# Nanobody substitutions against an archaeal LysR regulator

A tryptophan lies near the end of a helix in the target, an archaeal LysR family transcriptional regulator, alongside a mix of greasy and polar side chains. All structures and binding outcomes here are computed, and none has been checked by experiment.

Target sequence: MKLKPKFKLWLEMDGKPIIGEGKADLLMEIYETGSLSAAARNLNISYRHAHEMVSELNERCGMEIIATEVGGASGGGTRLTKKGRKLVESYLAMKDGLENWLESQTI

Starting nanobody: QVQLQESGGGLVQAGGSLRLSCAVSGIISNFYYAYWYRQAPGKQRELVAIIFANGLALYADSAKGRFTISRDNTKNTVYLQMDNLKPEDTAVYYCNAFYMGRHYWGQGTQVTVSS

Modelled complex:
């Protein structure tokens, strides 16, 4: 019998969930597109749901993970802060490393 | 621009040792995970070892007990110490960094273990 191991990964702070796959996907789409509405479309979720995810993330972290810039000559947008980039980088790297390691193990 | 360059490969007798180095540029130190992979002729590339930004190391079964991955964040360099080498360790060894959802590869360094 050949079984392929799987796992779910989320990061916590002070016992509270901060980021799992869904929020990491949203942060990466914001990073790639610069737009919360485009990120929501790409993930096939409502703008309202995406906005709630961003608000929850900023609140639980007690700092800005995502920042919104109001329009000017070049228009407004949404971006990851430096802390937001570090957060999603940590999640993605840990997930990728564990996935590759699991594939290299015999069960 | 992220660039990786491996060095330290060569010809070694079975039972011998080599230390591979991977110089990483274009990433601020300790913001990436690094991997060593290897590919023998006619075979698929396979994982050898992973080192996380915090220094935690994980090993493929084929490398356990003989290979040690490490990093020096002040030099932005990743190492693979290979001991008790066997002819089946003969391969091109590739360094890889994972950063912001992407893998970046070096050009590889040849390791040849003679019997």
């Amino acid at each position: 019998m050949k079984l392929k191991p799987k796992f779910k990964l989320w990061l916590e702070m002070d016992g509270k969930p901060i980021i799992g796959e869904g929020k990491a996907d949203l942060l990466m789409e914001i990073y790639e597109t610069g737009s919360l509405s485009a990120a929501a479309r790409n993930l096939n979720i409502s703008y309202r749901h995406a906005h709630e995810m961003v608000s929850e993330l900023n609140e639980r972290c007690g700092m800005e993970i995502i920042a919104t810039e109001v329009g000017g000559a070049s228009g407004g947008g949404t971006r990851l802060t430096k802390k937001g980039r570090k957060l999603v980088e940590s999640y993605l790297a840990m997930k990728d490393g564990l996935e590759n390691w699991l594939e290299s193990q015999t069960i | 621009q992220v660039q990786l360059q491996e060095s330290g490969g060569g010809l070694v007798q079975a039972g011998g040792s080599l230390r591979l180095s991977c110089a990483v540029s274009g990433i601020i130190s300790n913001f990436y995970y690094a991997y060593w992979y290897r590919q023998a002729p006619g075979k698929q590339r396979e994982l050898v070892a992973i080192i996380f930004a915090n220094g935690l190391a994980l090993y493929a079964d084929s490398a356990k007990g003989r290979f040690t991955i490490s990093r020096d964040n002040t030099k932005n360099t990743v190492y693979l110490q290979m001991d008790n080498l066997k002819p089946e360790d003969t391969a091109v060894y590739y360094c890889n960094a994972f950063y912001m959802g992407r893998h970046y590869w070096g050009q590889g360094t040849q390791v040849t273990v003679s019997s």

Numbering is sequential along each chain, with no antibody scheme. Every substitution is in the binder, and the starting nanobody is the first running best.

## Y33→E and G101→R

Q: What do Y33→E in CDR1 and G101→R in CDR3 do together?

A: Computed binding holds steady, and neither is kept. E33 trades packing on target M94 for a hydrogen bond to target G97's backbone, but lies near the like-charged target D96. R101, replacing a glycine that only grazes target L92, forms a salt bridge with target D25. Gains and costs may cancel.

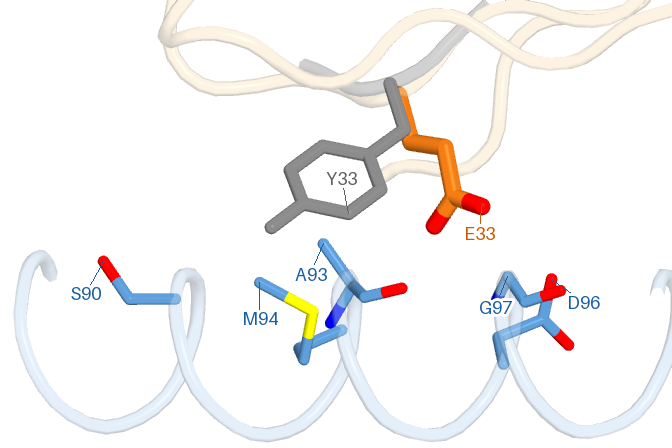
Y33→E near target A93, D96 and G97, with the old side chain gray, the new orange and target residues blue. Here and below, any dashes link polar atoms that lie close in one sampled model; the text counts only contacts that most of the models share.

## Y59→R

Q: How does Y59→R in CDR2 fare?

A: The variant is a far poorer predicted binder, with no reliable placement on the target. Y59 hydrogen-bonds to target W101 and Q105 through its backbone, which arginine shares, so these contacts do not explain the loss.

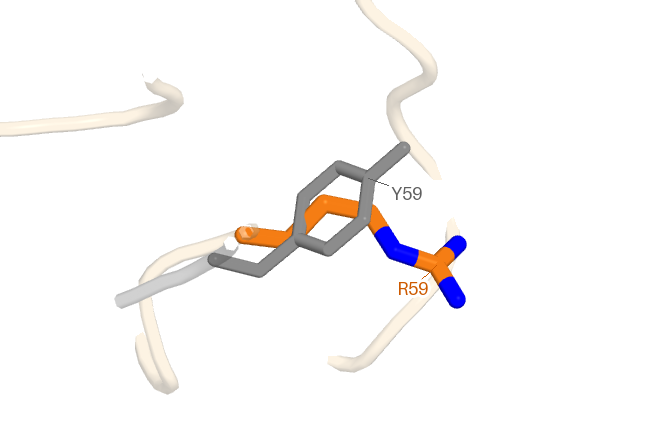
Y59→R, with no target residue near enough to draw.

## F98→N

Q: What follows from F98→N in CDR3?

A: Computed binding drops steeply, and the complex becomes uncertain. F98 rests against target L92, A93 and D96, a surface that a small amide probably cannot cover.

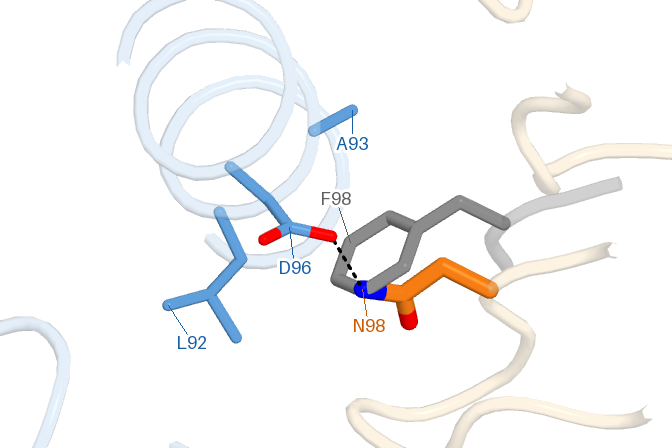
F98→N beside target L92, A93 and D96.

## F52→S and Y59→F

Q: What about F52→S with Y59→F, both in CDR2?

A: The pair makes a much poorer predicted binder, lacking a dependable pose. Serine removes a ring that lies on target M94 and G97, while phenylalanine removes only a hydroxyl. This variant alone cannot separate their effects.

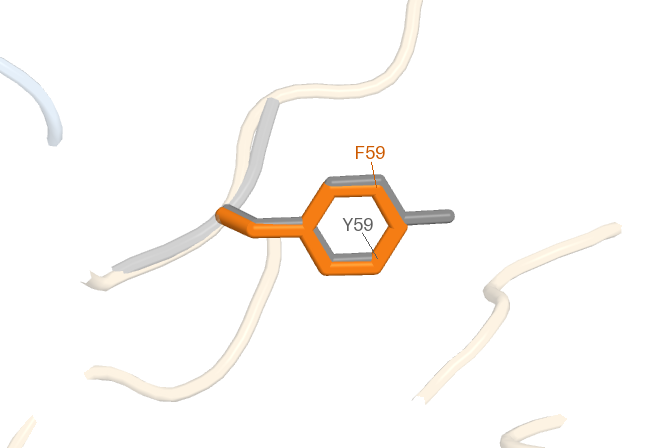
Y59→F overlaid on the earlier pose, with no target residue within drawing range.

## H103→D

Q: How does H103→D in CDR3 turn out?

A: Computed binding goes down sharply, and no clear pose emerges. H103 hydrogen-bonds to target D96, so aspartate likely replaces that bond with repulsion between two acids.

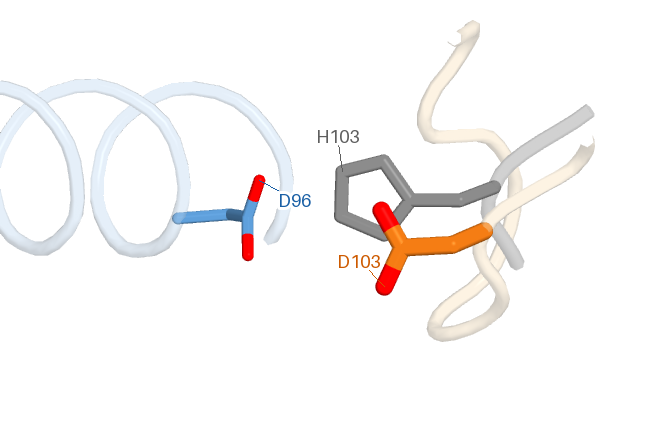
H103→D next to target D96.

## L58→W

Q: What does L58→W do in CDR2?

A: It gives a far poorer predicted binder that cannot be placed with confidence. L58 nestles against target W101, where a double ring may be too bulky.

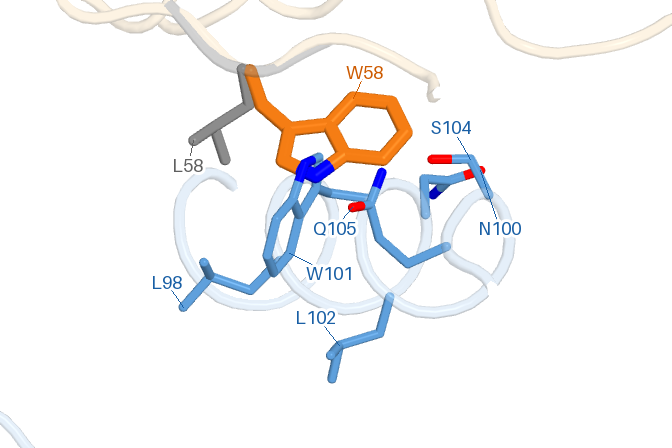
L58→W overlaid on the earlier pose, near target L98, W101 and S104.

## Y35→T and F52→R

Q: What happens with Y35→T in CDR1 and F52→R in CDR2?

A: Computed binding goes down, leaving the pose in doubt. Y35 hydrogen-bonds to target D96 and the G97 backbone, a reach threonine probably lacks. Arginine brings charge to where F52 covers target M94 and G97. Either could be responsible.

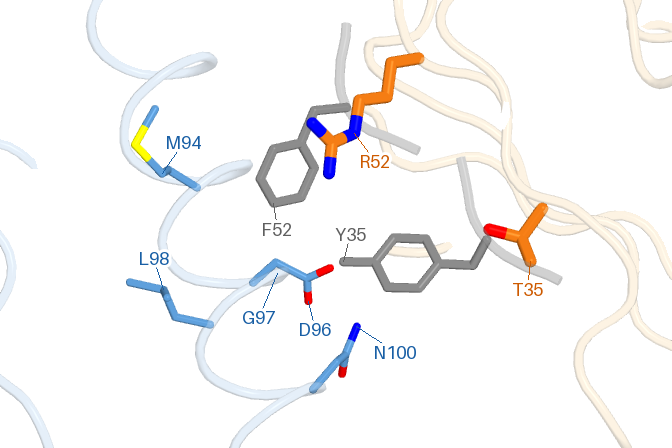
Y35→T and F52→R around target M94, D96, G97 and N100.

## Y59→F

Q: What does Y59→F do alone?

A: Computed binding is essentially unchanged, and tyrosine stays. The backbone bonds to target W101 and Q105 persist, so the hydroxyl seems dispensable. This points to F52→S as the likely cause of the earlier pair's loss.

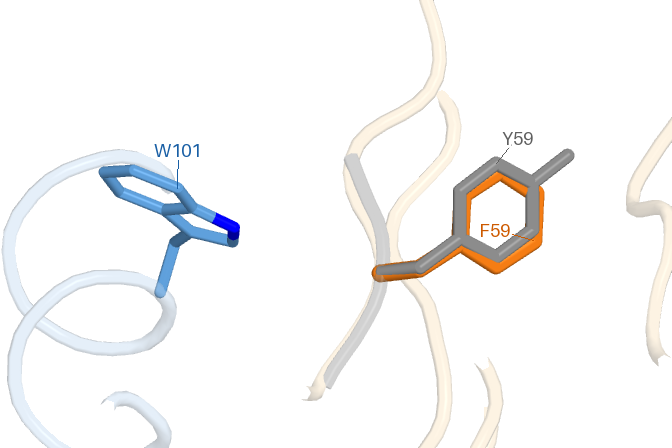
Y59→F beside target W101.

## Y35→R and Y99→W

Q: How do Y35→R in CDR1 and Y99→W in CDR3 fare?

A: A much poorer predicted binder results, without a trustworthy pose. Arginine could in principle pair with target D96, but gives up Y35's flat ring over target G97 and N100. Tryptophan adds bulk where Y99 meets target E89. Their separate effects are unknown.

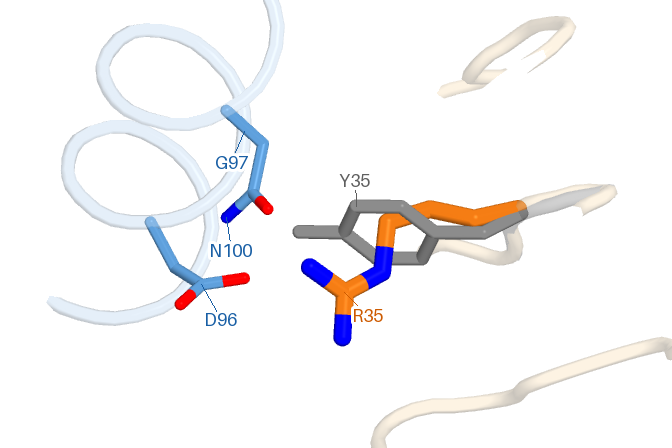
Y35→R overlaid on the earlier pose, near target D96, G97 and N100.

## N30→D

Q: What comes of N30→D in CDR1?

A: Computed binding goes up, and this variant becomes the running best. Neither side chain touches the target consistently, so contacts do not explain the gain. Longer-range attraction to target K86 is one possibility.

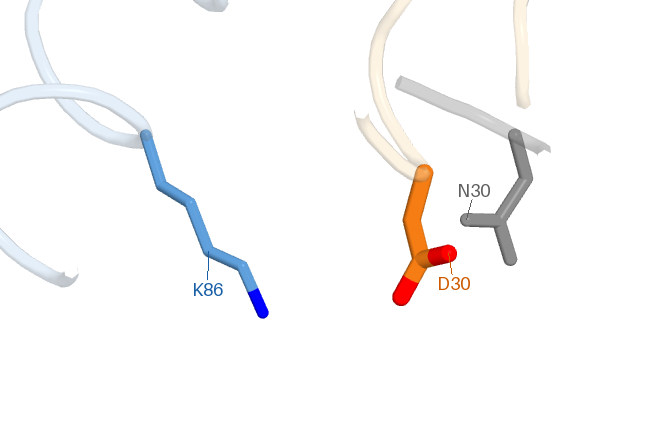
N30→D with target K86.

## Y33→F

Q: What is the effect of Y33→F in CDR1?

A: The variant is about as good a predicted binder as the running best and is not kept. Both rings sit on target A93 and M94, suggesting the hydroxyl adds little.

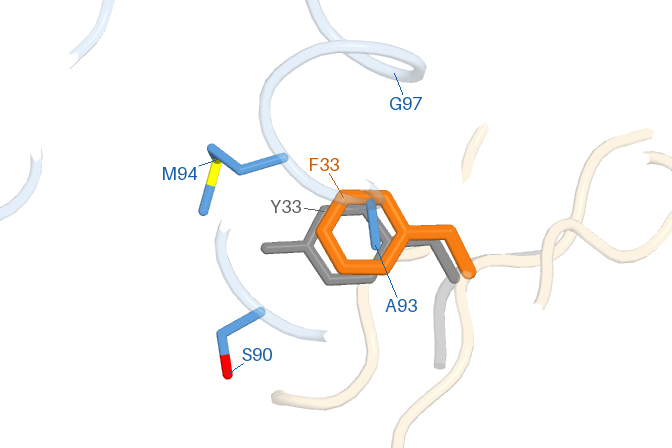
Y33→F beside target A93 and M94.

## L58→V

Q: How does L58→V in CDR2 compare?

A: Computed binding falls a long way. Valine still touches target W101, though binder Y59 loses its backbone bond to target Q105. The shorter side chain may fit less snugly, but the contacts hardly account for so large a drop.

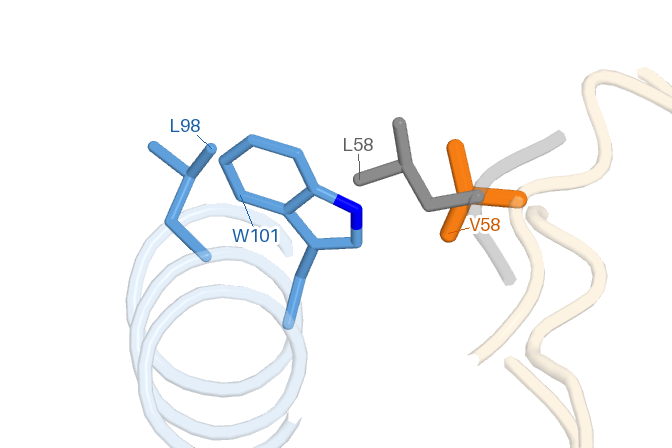
L58→V near target L98 and W101.

## F98→E

Q: What does F98→E bring to CDR3?

A: It yields a far poorer predicted binder with no settled pose. Glutamate removes the ring from target L92 and A93 and probably repels target E89 and D96.

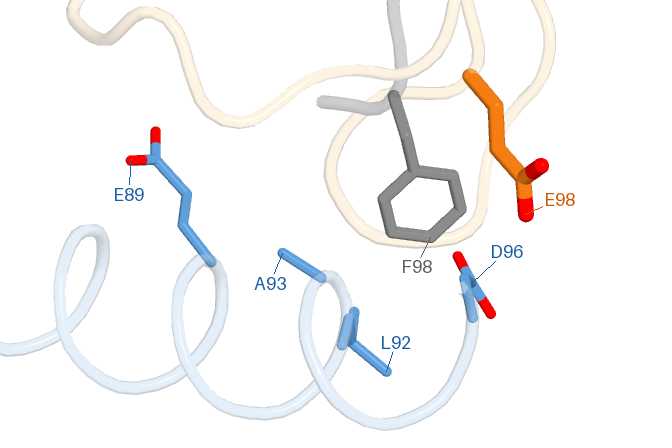
F98→E among target E89, L92, A93 and D96.

## F98→H

Q: And F98→H at the same position?

A: Computed binding stays level, and phenylalanine remains. Histidine preserves the packing on target L92, A93 and D96 and adds a hydrogen bond to target E89. Set against asparagine and glutamate, this suggests that a flat ring is what matters.

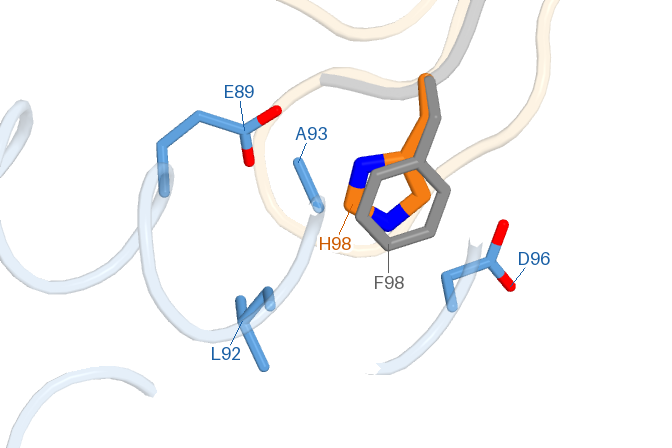
F98→H among target E89, L92, A93 and D96.

## Y33→T

Q: What happens with Y33→T in CDR1?

A: This is a better predicted binder and joins N30→D in the running best. Threonine gives up target M94 but still touches target A93 and hydrogen-bonds to its backbone. A compact polar side chain may sit more comfortably against this helix than a ring.

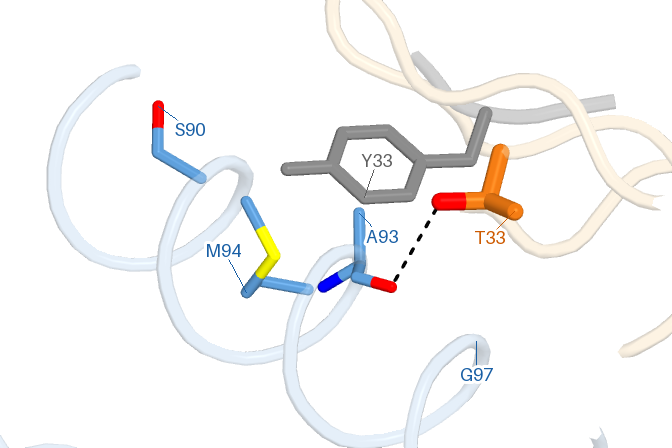
Y33→T near target A93, M94 and G97.

## F31→W and F98→H

Q: How does F31→W in CDR1 combine with F98→H?

A: Computed binding shows no real change, and neither is adopted. F31 by now rests on target E89, whereas W31 leans on target R85 and K86. H98 keeps the ring's packing, while binder S29 loses a hydrogen bond to target E89.

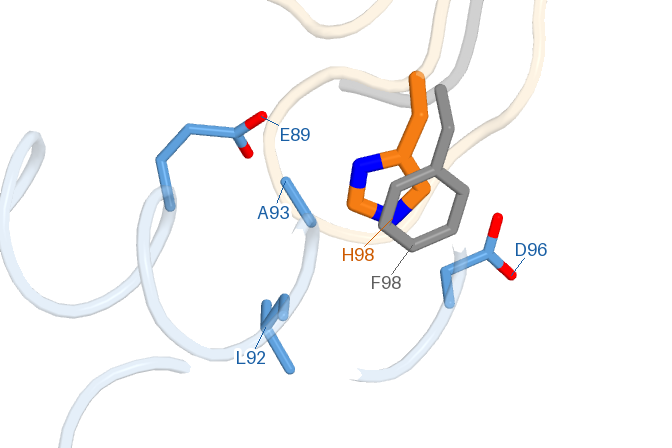
F98→H with target E89, L92, A93 and D96.

## L58→Y

Q: What does L58→Y do in CDR2?

A: It makes an equally good predicted binder, and leucine stays. Tyrosine keeps contact with target W101 and hydrogen-bonds to target S104, perhaps offsetting contacts lost by binder L47, I50 and Y59. A single ring evidently fits here.

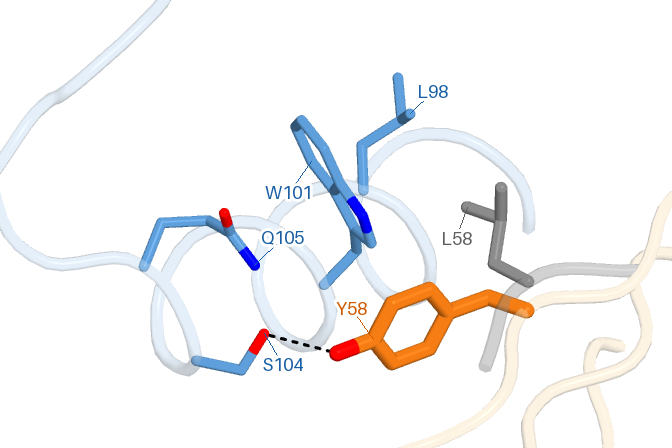
L58→Y beside target W101 and S104.

## F31→Y

Q: How does F31→Y in CDR1 fare?

A: Computed binding is much the same, so phenylalanine is retained. Tyrosine stays on target E89 and adds packing and a hydrogen bond with target K86. Such a bond may gain little when water can supply the same.

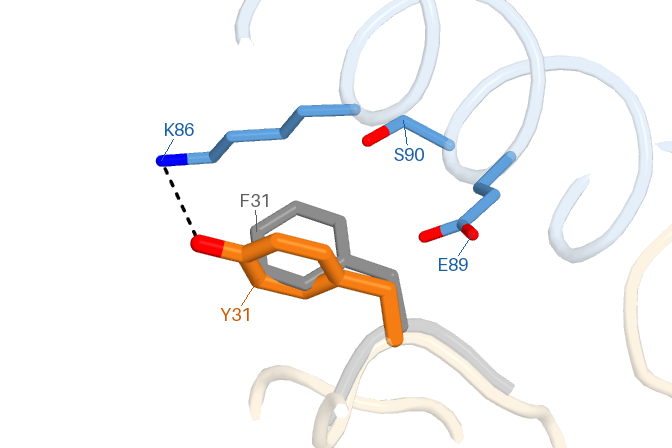
F31→Y near target K86 and E89.

## S29→D and Y99→L

Q: What do S29→D in CDR1 and Y99→L in CDR3 do together?

A: Computed binding goes up, and both enter the running best. S29 and Y99 each hydrogen-bond to target E89 beforehand. Afterwards D29 has no lasting contact and L99 simply packs against that glutamate. Binder F52 gains contact with target A93, while binder T33 loses its bond there. The contacts offer no clear explanation, and neither substitution can be credited alone.

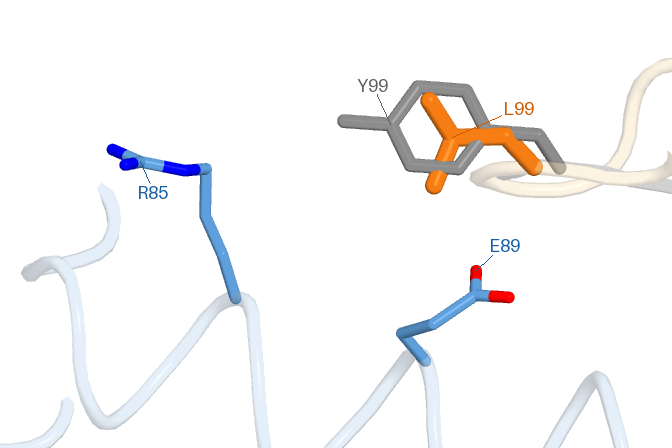
Y99→L near target R85 and E89.

## The resulting design

The overall best carries S29→D, N30→D, Y33→T and Y99→L. It is a far better predicted binder than the start, with a confidently modelled interface.

Final nanobody: QVQLQESGGGLVQAGGSLRLSCAVSGIIDDFYTAYWYRQAPGKQRELVAIIFANGLALYADSAKGRFTISRDNTKNTVYLQMDNLKPEDTAVYYCNAFLMGRHYWGQGTQVTVSS

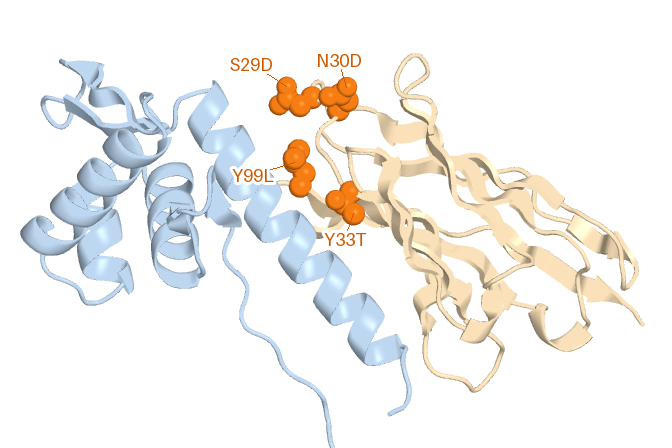
The final complex, with the target pale blue, the binder pale orange and the substituted side chains as orange spheres.

## What this target wants

The predictions favor rings laid along the target helix from L92 to W101. Binder position 98 suits phenylalanine or histidine, and F52 covers target A93, M94 and G97. Binder Y35 and H103 supply hydrogen bonds to target D96, though Y35 is only ever changed in pairs. Target W101 is met by binder I50, leucine or tyrosine at 58, and the backbone of an aromatic residue at 59. Binder Y37 and M100, both untested, hold target N100 and the patch around target M28 and V88, respectively.

At the edge, the predictions favor aspartate at binder 30, threonine at 33, and D29 together with L99, while 31 accepts several rings. They disfavor acids at binder 98 or 103, asparagine at 98, valine or tryptophan at 58, arginine at 59, and probably losing the rings at 35 or 52. An extra hydrogen bond does not by itself ensure better computed binding.